Side-chain edits in a nanobody designed against Selenoprotein W

The surface covered by the nanobody comprised a short strand, a nearby loop and one face of a helix on Selenoprotein W from Nitzschia inconspicua (the sequence used may be one domain of the protein). All structures and effects on binding were computed, not measured, and the predictions may be mistaken.

Target sequence: MTKLKVQVQYCGYGKYYRGLKKWLEEQPDLADQIEIEGVEDRGVTGNFEIRIGPDRKLIHSKRTRGQGRAESTQERAVIAELIQDYIDENQ

Starting nanobody: EVQLVESGGGLVQAGGSLRLSCVASGILLIDHNMAWYRQPPGNERDWVATIIGKKGIYADSVKGRFTVSRDNAKNTLYLQMNSLEPEDTATYYCWDEDIDIWGQGTLVTVSS

Computed backbone of the complex, before any changes:
Amino acid sequence: MTKLKVQVQYCGYGKYYRGLKKWLEEQPDLADQIEIEGVEDRGVTGNFEIRIGPDRKLIHSKRTRGQGRAESTQERAVIAELIQDYIDENQ
Amino acid sequence: EVQLVESGGGLVQAGGSLRLSCVASGILLIDHNMAWYRQPPGNERDWVATIIGKKGIYADSVKGRFTVSRDNAKNTLYLQMNSLEPEDTATYYCWDEDIDIWGQGTLVTVSS
């Protein structure tokens, strides 16, 4: 089965992207099911946007929703839950 | 033609409740990310809530007071607003995030 693509689009927040990636890869129920890709913007955009799957569902948005940079345990838990829900609904 | 039509807005006293509806035609809302935004008078449009699958996520300013939901059989998105405050006064917009279509808005006025 193809792993679920998780794309993190960011501007200057590489530390936060790498922290989130490592944390998600340490989640035993998710690690084998997802492939995490970072896409760094070429300008100052303020983005930290997480999209999943072939339909590119937006599960986290700093730009449009004012959410953070996925550094808190609360934000990470919500992101993981939404990823798992997507997997469960699309398998 | 694809349309989103909001309803349920009006004048309400502080502490009161309202339920907004957003009815879709021309598309089915099932599996779409759907959102509520609001634009206070003289201000920018602010995110309120998004429903992803069956889960609602909320702006901090409304968390615990507002609930987003959908009824797939009626092709309708809802926003239940409780414990309303004057600061909730705004035009509320429904947005289908997957296809980037907005409704025309419904005005909510919360009086002191």
């Amino acid at each position: 089965m193809t792993k679920l693509k998780v794309q993190v689009q960011y501007c200057g927040y590489g530390k936060y992207y790498r922290g989130l990636k490592k944390w998600l890869e340490e989640q035993p129920d998710l690690a084998d099911q997802i492939e995490i890709e970072g896409v760094e913007d070429r300008g100052v955009t303020g983005n930290f946007e997480i999209r999943i799957g072939p339909d590119r569902k937006l599960i986290h948005s700093k730009r449009t929703r004012g959410q953070g940079r996925a550094e808190s345990t609360q934000e990470r838990a919500v992101i993981a839950e939404l990823i798992q829900d997507y997997i469960d609904e699309n398998q | 033609e694809v349309q989103l039509v909001e309803s349920g807005g009006g004048l309400v006293q502080a502490g009161g409740s309202l339920r907004l509806s957003c009815v879709a035609s021309g598309i089915l809302l099932i599996d779409h990310n759907m959102a509520w935004y609001r634009q206070p008078p003289g201000n920018e449009r602010d995110w309120v809530a998004t429903i992803i699958g069956k889960k609602g996520i909320y702006a901090d300013s409304v968390k615990g007071r507002f609930t987003v939901s959908r009824d797939n059989a009626k092709n309708t998105l809802y926003l239940q607003m409780n414990s309303l405050e004057p600061e909730d006064t705004a035009t509320y917009y429904c947005w289908d995030e997957d296809i980037d279509i907005w409704g025309q808005g419904t005005l909510v006025t919360v009086s002191s």

Residues were numbered sequentially along each chain, not by an antibody scheme. The target's strand presented Lys57, Leu58 and Ile59, its loop Thr64 and Arg65, and its helix Glu81 and Leu82. A script chose the edits, all in the nanobody. Each mutant was made from and compared with the incumbent, the best design up to that point, which was initially the starting nanobody.

The first mutant changed Glu97 to Thr in CDR3. The glutamate had rested against target Leu58 and formed a salt bridge with target Arg65. Predicted affinity fell, and the edit was dropped. No reliable binding arrangement emerged, probably because a short, neutral threonine could not replace the ion pair.

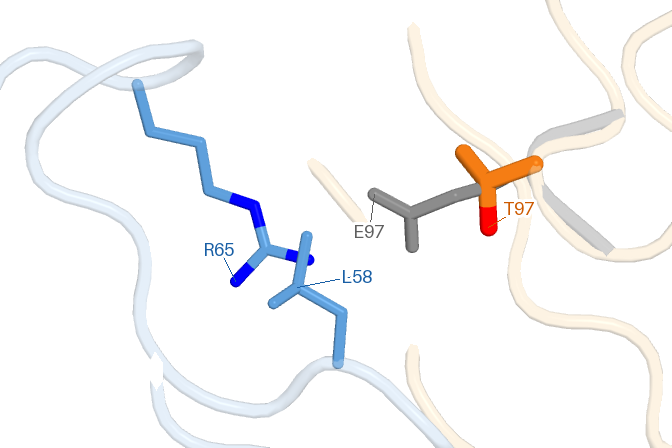
Glu97 to Thr, overlaid on the earlier pose near target Leu58 and Arg65, with the old side chain gray, the new one orange and target residues blue. In every panel, a dashed line is a polar contact in that particular model; a bond that most other predictions lack is treated as absent in the text.

In CDR1, the edit Asn33 to Lys replaced a residue that lay against target Lys57 and hydrogen-bonded to the backbone of target Leu58. This mutant was less likely to bind, by the model, and was discarded. Its placement was uncertain, but a long, positive side chain plausibly suited neither the backbone bond nor the neighboring lysine.

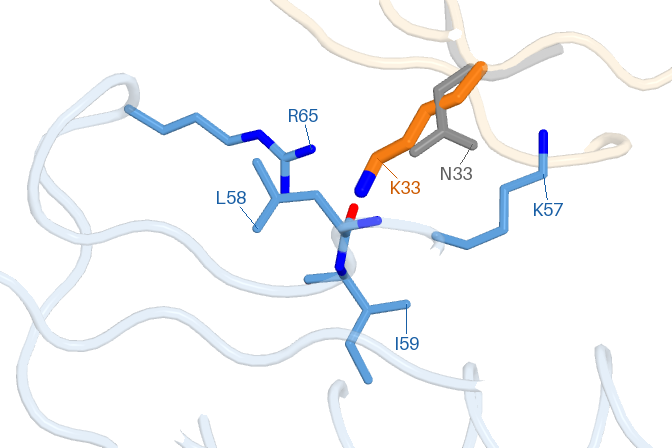
Asn33 to Lys, overlaid on the earlier pose near target Lys57, Leu58 and Ile59.

Ile52 to Lys altered a CDR2 residue that had nestled against target Ile59 and Leu82. The edit was predicted to diminish binding and was not kept. The model settled on no clear complex. Burying a charge between these hydrophobic side chains was probably costly.

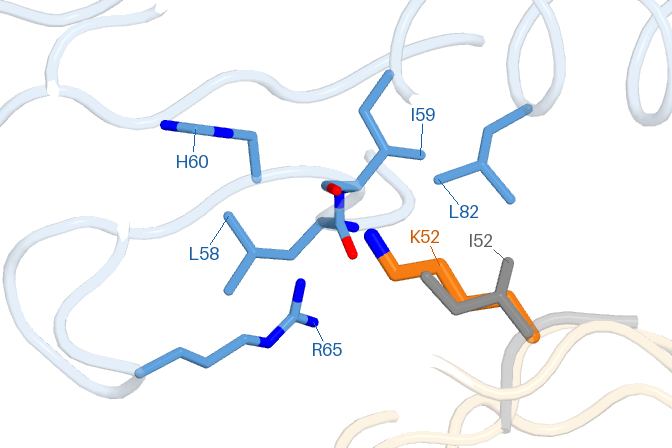
Ile52 to Lys, overlaid on the earlier pose near target Ile59 and Leu82.

The next mutant combined Asn33 to Ile, Ile52 to Leu and Gly53 to Asn. Asn33 and Ile52 had contacted the target's strand, Ile52 also its helix, while Gly53 in CDR2 had no consistent partner. Predicted affinity declined, leaving the incumbent in place. The new contacts were unresolved. Isoleucine cannot form a side-chain hydrogen bond at position 33, although any of the edits could have contributed.

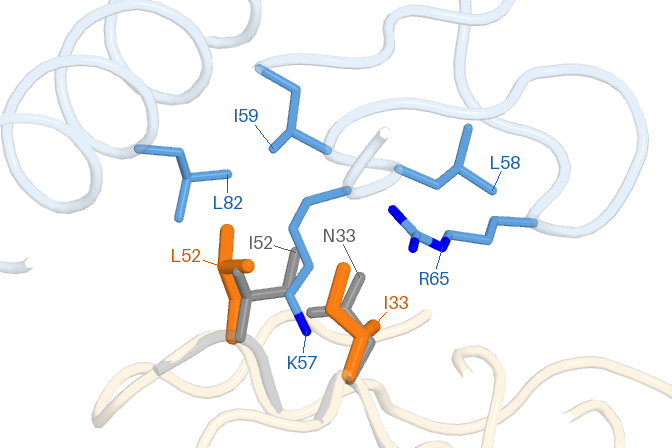
Ile52 to Leu and Asn33 to Ile, overlaid on the earlier pose near target Lys57, Leu58, Ile59 and Leu82.

Asn33 to Asp kept the shape of the residue bonded to the target's Leu58 backbone but made it acidic. By the model, the mutant was less likely to bind, and it was set aside. No dependable pose was found. Aspartate might have attracted target Lys57, but it lacks the amide's hydrogen-bond donor, which the backbone contact may have required.

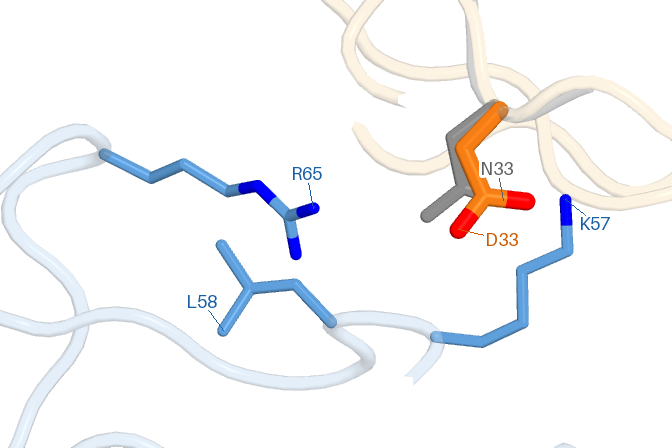
Asn33 to Asp, overlaid on the earlier pose near target Lys57 and Leu58.

Ile57 to Val shortened a CDR2 side chain that had leaned on target Arg65. Predicted affinity rose, and this mutant became the incumbent. The valine only grazed target Gln67, Val78 and Leu82. Elsewhere, nanobody Asn33 gained a hydrogen bond to target Lys57, and Ile52 came to rest against the same lysine. The smaller residue may have let the nanobody sit more closely on the strand.

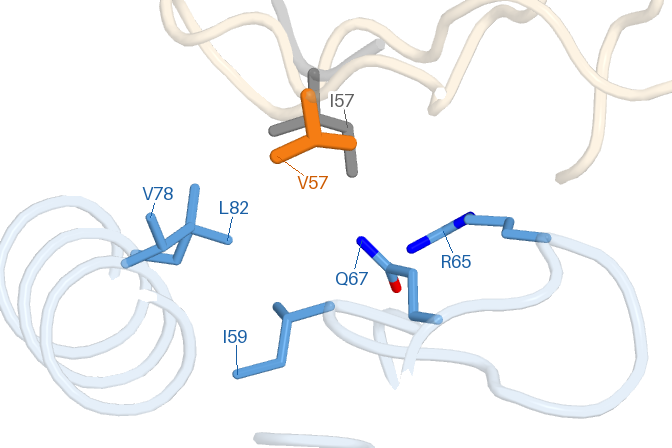
Ile57 to Val, with target Arg65, Gln67, Val78 and Leu82.

Ile30 to Glu and Asp31 to His in CDR1 were then joined with Lys55 to Arg in CDR2. Ile30 had no regular contact, and Asp31 had made a backbone hydrogen bond to target Lys57 while lying near the like-charged target Glu89. Lys55 had lain along target Glu81 and Leu82, forming a salt bridge with the glutamate. Predicted affinity fell sharply, and the mutant was rejected. It could not be placed with confidence, and the edits' separate effects were unknown.

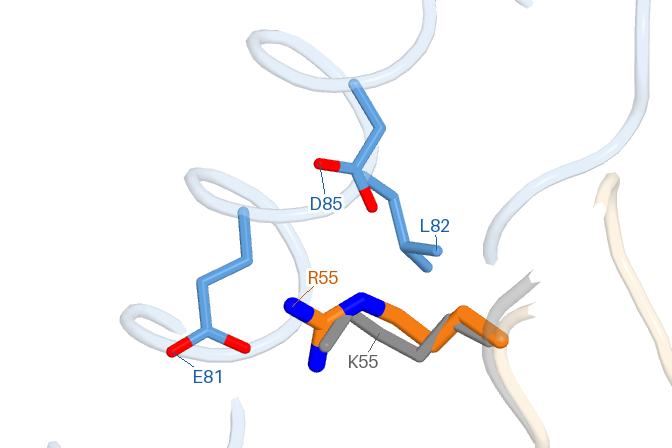
Lys55 to Arg, overlaid on the earlier pose near target Glu81, Leu82 and Asp85.

Another mutant carried Asn33 to Ser, Ile52 to Thr and Lys55 to Leu. The original residues had respectively hydrogen-bonded to the target's strand, filled the space by its Lys57, Ile59 and Leu82, and paired with its Glu81. The set was predicted to diminish binding greatly and was abandoned. No convincing complex formed, perhaps because polar reach, hydrophobic bulk and a positive charge were all given up together.

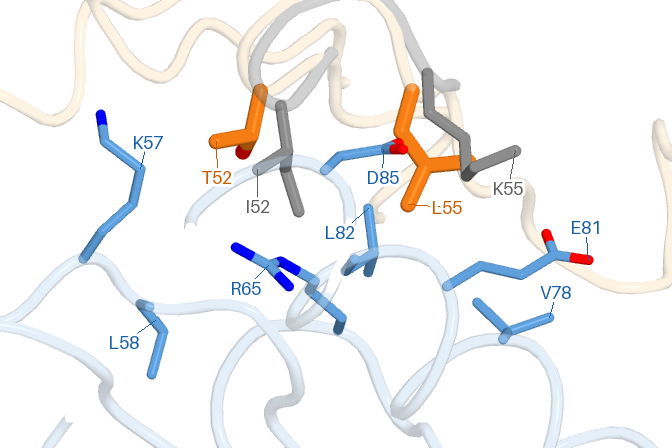
Ile52 to Thr and Lys55 to Leu, overlaid on the earlier pose near target Lys57, Glu81 and Leu82.

Glu97 to Asp removed one methylene from the residue that touched target Leu58 and paired with target Arg65. The model rated this mutant far less likely to bind, so glutamate stayed. The binding arrangement was unresolved. Since the charge was preserved, the glutamate's length probably mattered as well, allowing it to reach the arginine.

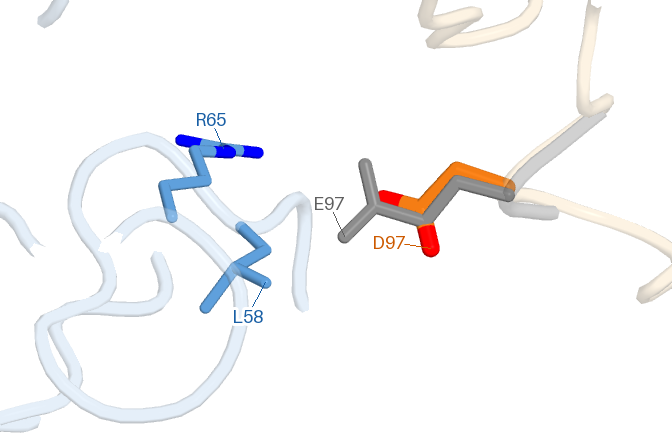
Glu97 to Asp, overlaid on the earlier pose near target Leu58 and Arg65.

Asn33 to Trp, Thr50 to Trp and Glu97 to Ile were tested together. Asn33 had bonded to the target's strand, Thr50 in CDR2 had pressed against target Arg65, and Glu97 had paired with that arginine. A steep fall in predicted affinity left the incumbent unchanged. The mutant had no well-defined pose. Crowding by the indole rings and loss of the salt bridge were both plausible causes.

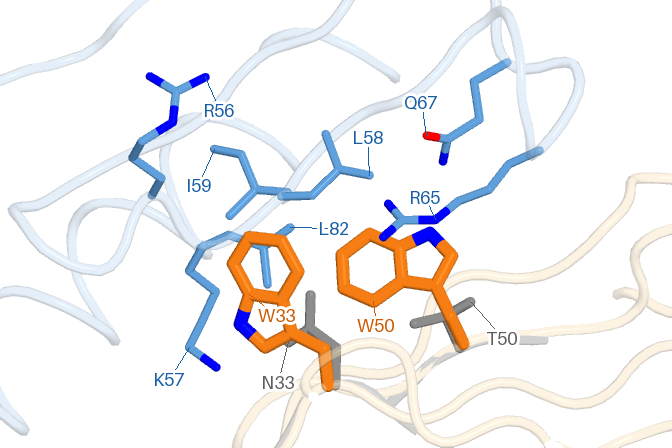
Asn33 to Trp and Thr50 to Trp, overlaid on the earlier pose near target Lys57, Leu58 and Arg65.

Ile30 to Glu and Lys55 to Arg were next paired with Asp31 left intact. Of the replaced residues, only Lys55 had steady contacts, with target Glu81 and Leu82. This mutant was much less likely to bind, by the model, and was not retained. Its contacts could not be established. Histidine at position 31 was thus unnecessary for such a loss, and an extra acid beside Asp31 may have been repelled by target Glu89.

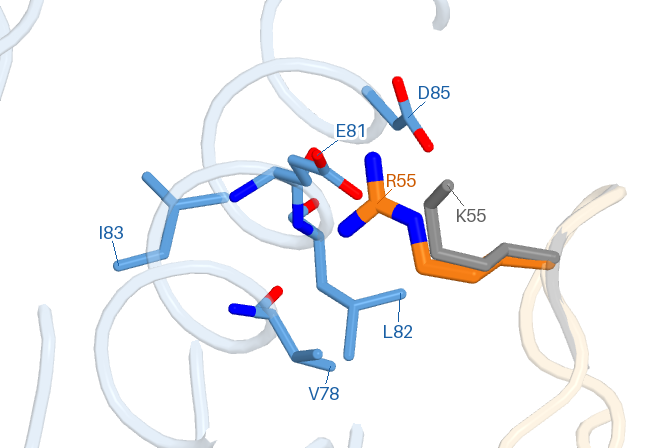
Lys55 to Arg, overlaid on the earlier pose near target Glu81, Leu82 and Asp85.

Thr50 to Asp put an acid in place of a residue lying against target Arg65. Predicted affinity dropped heavily, and threonine was kept. No trustworthy complex was obtained. The arginine already had a partner in nanobody Glu97, and a further carboxylate may have been buried without suitable geometry for pairing.

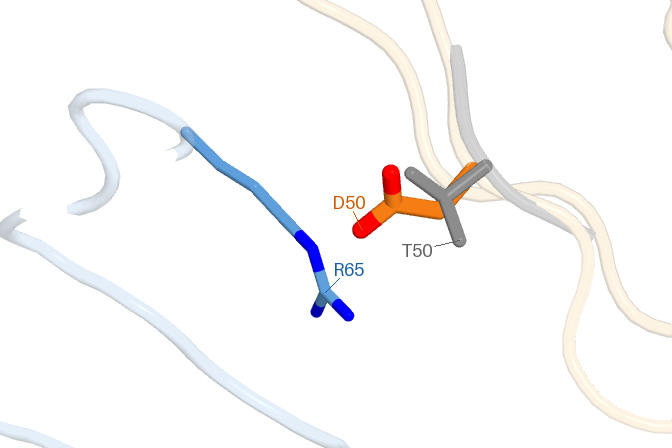
Thr50 to Asp, overlaid on the earlier pose near target Arg65.

Asn33 to Tyr was combined with Ile52 to Leu. The asparagine had hydrogen-bonded to target Lys57 and the Leu58 backbone, and the isoleucine had touched target Lys57, Ile59 and Leu82. The pair was predicted to diminish binding severely and was discarded. The pose was again uncertain. Tyrosine may have been too large for the asparagine's site, while leucine was never assessed alone.

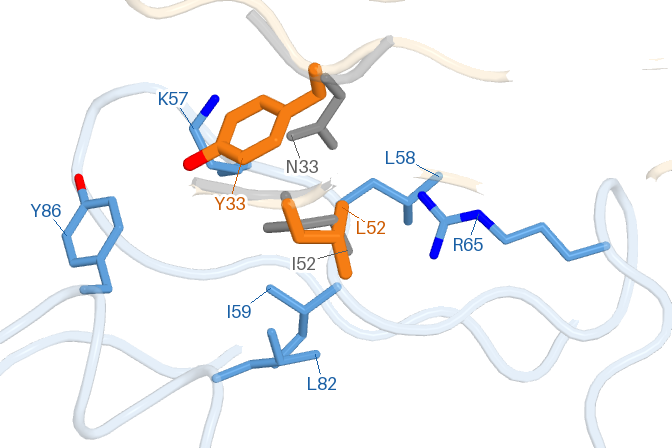
Ile52 to Leu and Asn33 to Tyr, overlaid on the earlier pose near target Lys57, Leu58, Ile59 and Leu82.

Asp31 to Asn was combined with Lys55 to Arg. The aspartate had bonded through the backbone to target Lys57, close to target Glu89, and the lysine had contacted target Glu81 and Leu82. Predicted affinity rose sharply, making this mutant the incumbent. Asn31 kept the backbone bond without the like-charge pairing. Arg55 kept the lysine's contacts and added a salt bridge to target Asp85, although nanobody Glu97 lost touch with target Leu58. Both edits plausibly suited the acidic helix, but neither was isolated. The result also pointed to Glu30 as the likelier liability in the earlier Arg55 mutants.

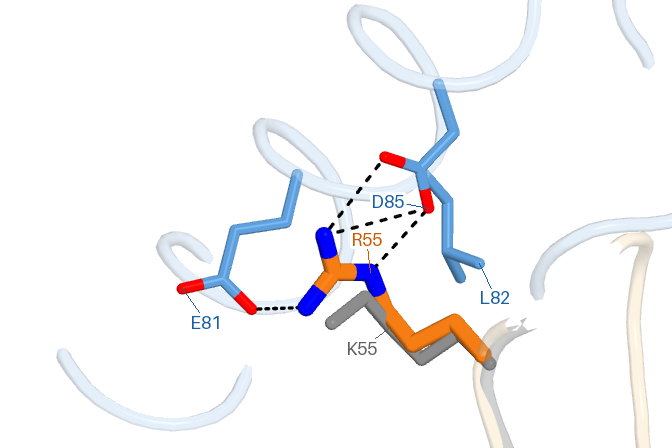
Lys55 to Arg, with target Glu81, Leu82 and Asp85.

The following mutant carried Asn31 to Asp, Thr50 to Trp and Val57 to Met. Asn31 had made the backbone bond to target Lys57, Thr50 had met target Arg65, and Val57 had brushed target Arg65, Gln67, Val78 and Leu82. By the model, binding became far less likely, and none of the edits was kept. No firm pose resulted. Renewed repulsion from target Glu89 and added bulk near Arg65 could each have played a part.

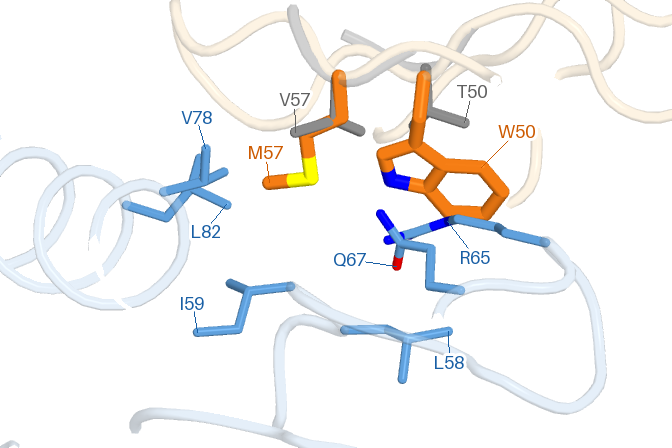
Thr50 to Trp and Val57 to Met, overlaid on the earlier pose near target Arg65, Gln67, Val78 and Leu82.

Leu28 to Pro and Ile30 to Arg in CDR1 were introduced with Gly53 to Thr. Neither CDR1 residue had a steady contact, and the glycine had only skimmed target Glu89. The combination was predicted to boost binding and became the incumbent. Pro28 made no lasting contact, Arg30 lightly touched target Glu89, and Thr53 settled against target Asp85 and Glu89. Nanobody Lys54 now met target Asp85, and Glu97 regained target Leu58. Wider coverage of the helix and a better charge match were likely contributors, though no single edit could be credited.

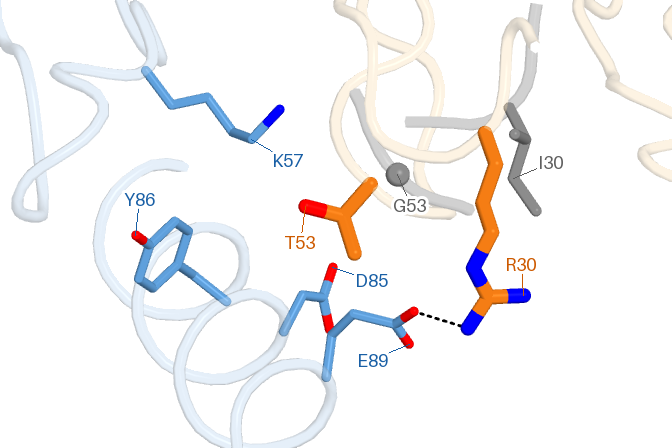
Gly53 to Thr and Ile30 to Arg, with target Asp85 and Glu89.

Asn31 to Thr, Arg55 to Leu and Glu97 to Arg altered the residues that had bonded to target Lys57, paired with target Glu81 and Asp85, and paired with target Arg65, respectively. Predicted affinity fell steeply, so the incumbent stood. The model found no credible arrangement. Leucine could not sustain the salt bridges to the helix, and Arg97 would have faced another arginine, either of which might explain the loss.

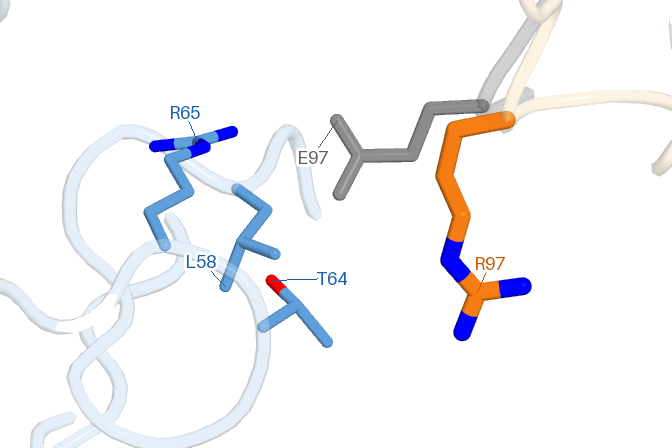
Glu97 to Arg, overlaid on the earlier pose near target Leu58, Thr64 and Arg65.

The best design overall carried Leu28 to Pro, Ile30 to Arg, Asp31 to Asn, Gly53 to Thr, Lys55 to Arg and Ile57 to Val. Its interface was modelled with confidence, and it was far more likely to bind, by the model, than the starting nanobody.

Final nanobody: EVQLVESGGGLVQAGGSLRLSCVASGIPLRNHNMAWYRQPPGNERDWVATIITKRGVYADSVKGRFTVSRDNAKNTLYLQMNSLEPEDTATYYCWDEDIDIWGQGTLVTVSS

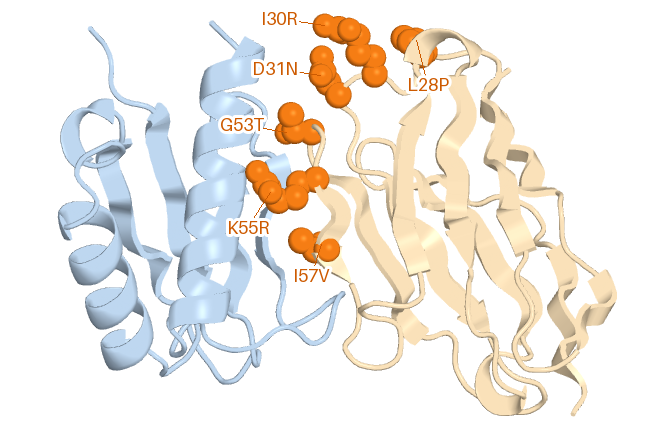
The whole final complex, with the target pale blue, the nanobody pale orange and side chains differing from the start as orange spheres.

On the target's strand, the predictions favored a small amide at nanobody position 33, bonding to Lys57 and the Leu58 backbone, and a hydrophobic isoleucine at position 52, against Ile59 and Leu82. At the target's Arg65, they favored a full-length glutamate at position 97, a small neutral threonine at 50 and a compact valine nearby at 57. Framework residues Tyr37, bonded to the target's Thr64 backbone, and Trp47, against its Arg65 and Gln67, completed this region but were never varied.

Along the target's acidic Glu81, Asp85 and Glu89, the predictions favored positive or neutral polar residues: Arg55 for salt bridges, Thr53 and Lys54 for close contact, and Asn31 and Arg30 near Glu89. This evidence came from combined edits. The changes to avoid, by the same predictions, were replacing Asn33, shortening or neutralizing Glu97, and placing lysine at 52 or aspartate at 50. Acids at 30 or 31, tryptophan at 50 and leucine at 55 also appeared unfavorable, though none was tested alone.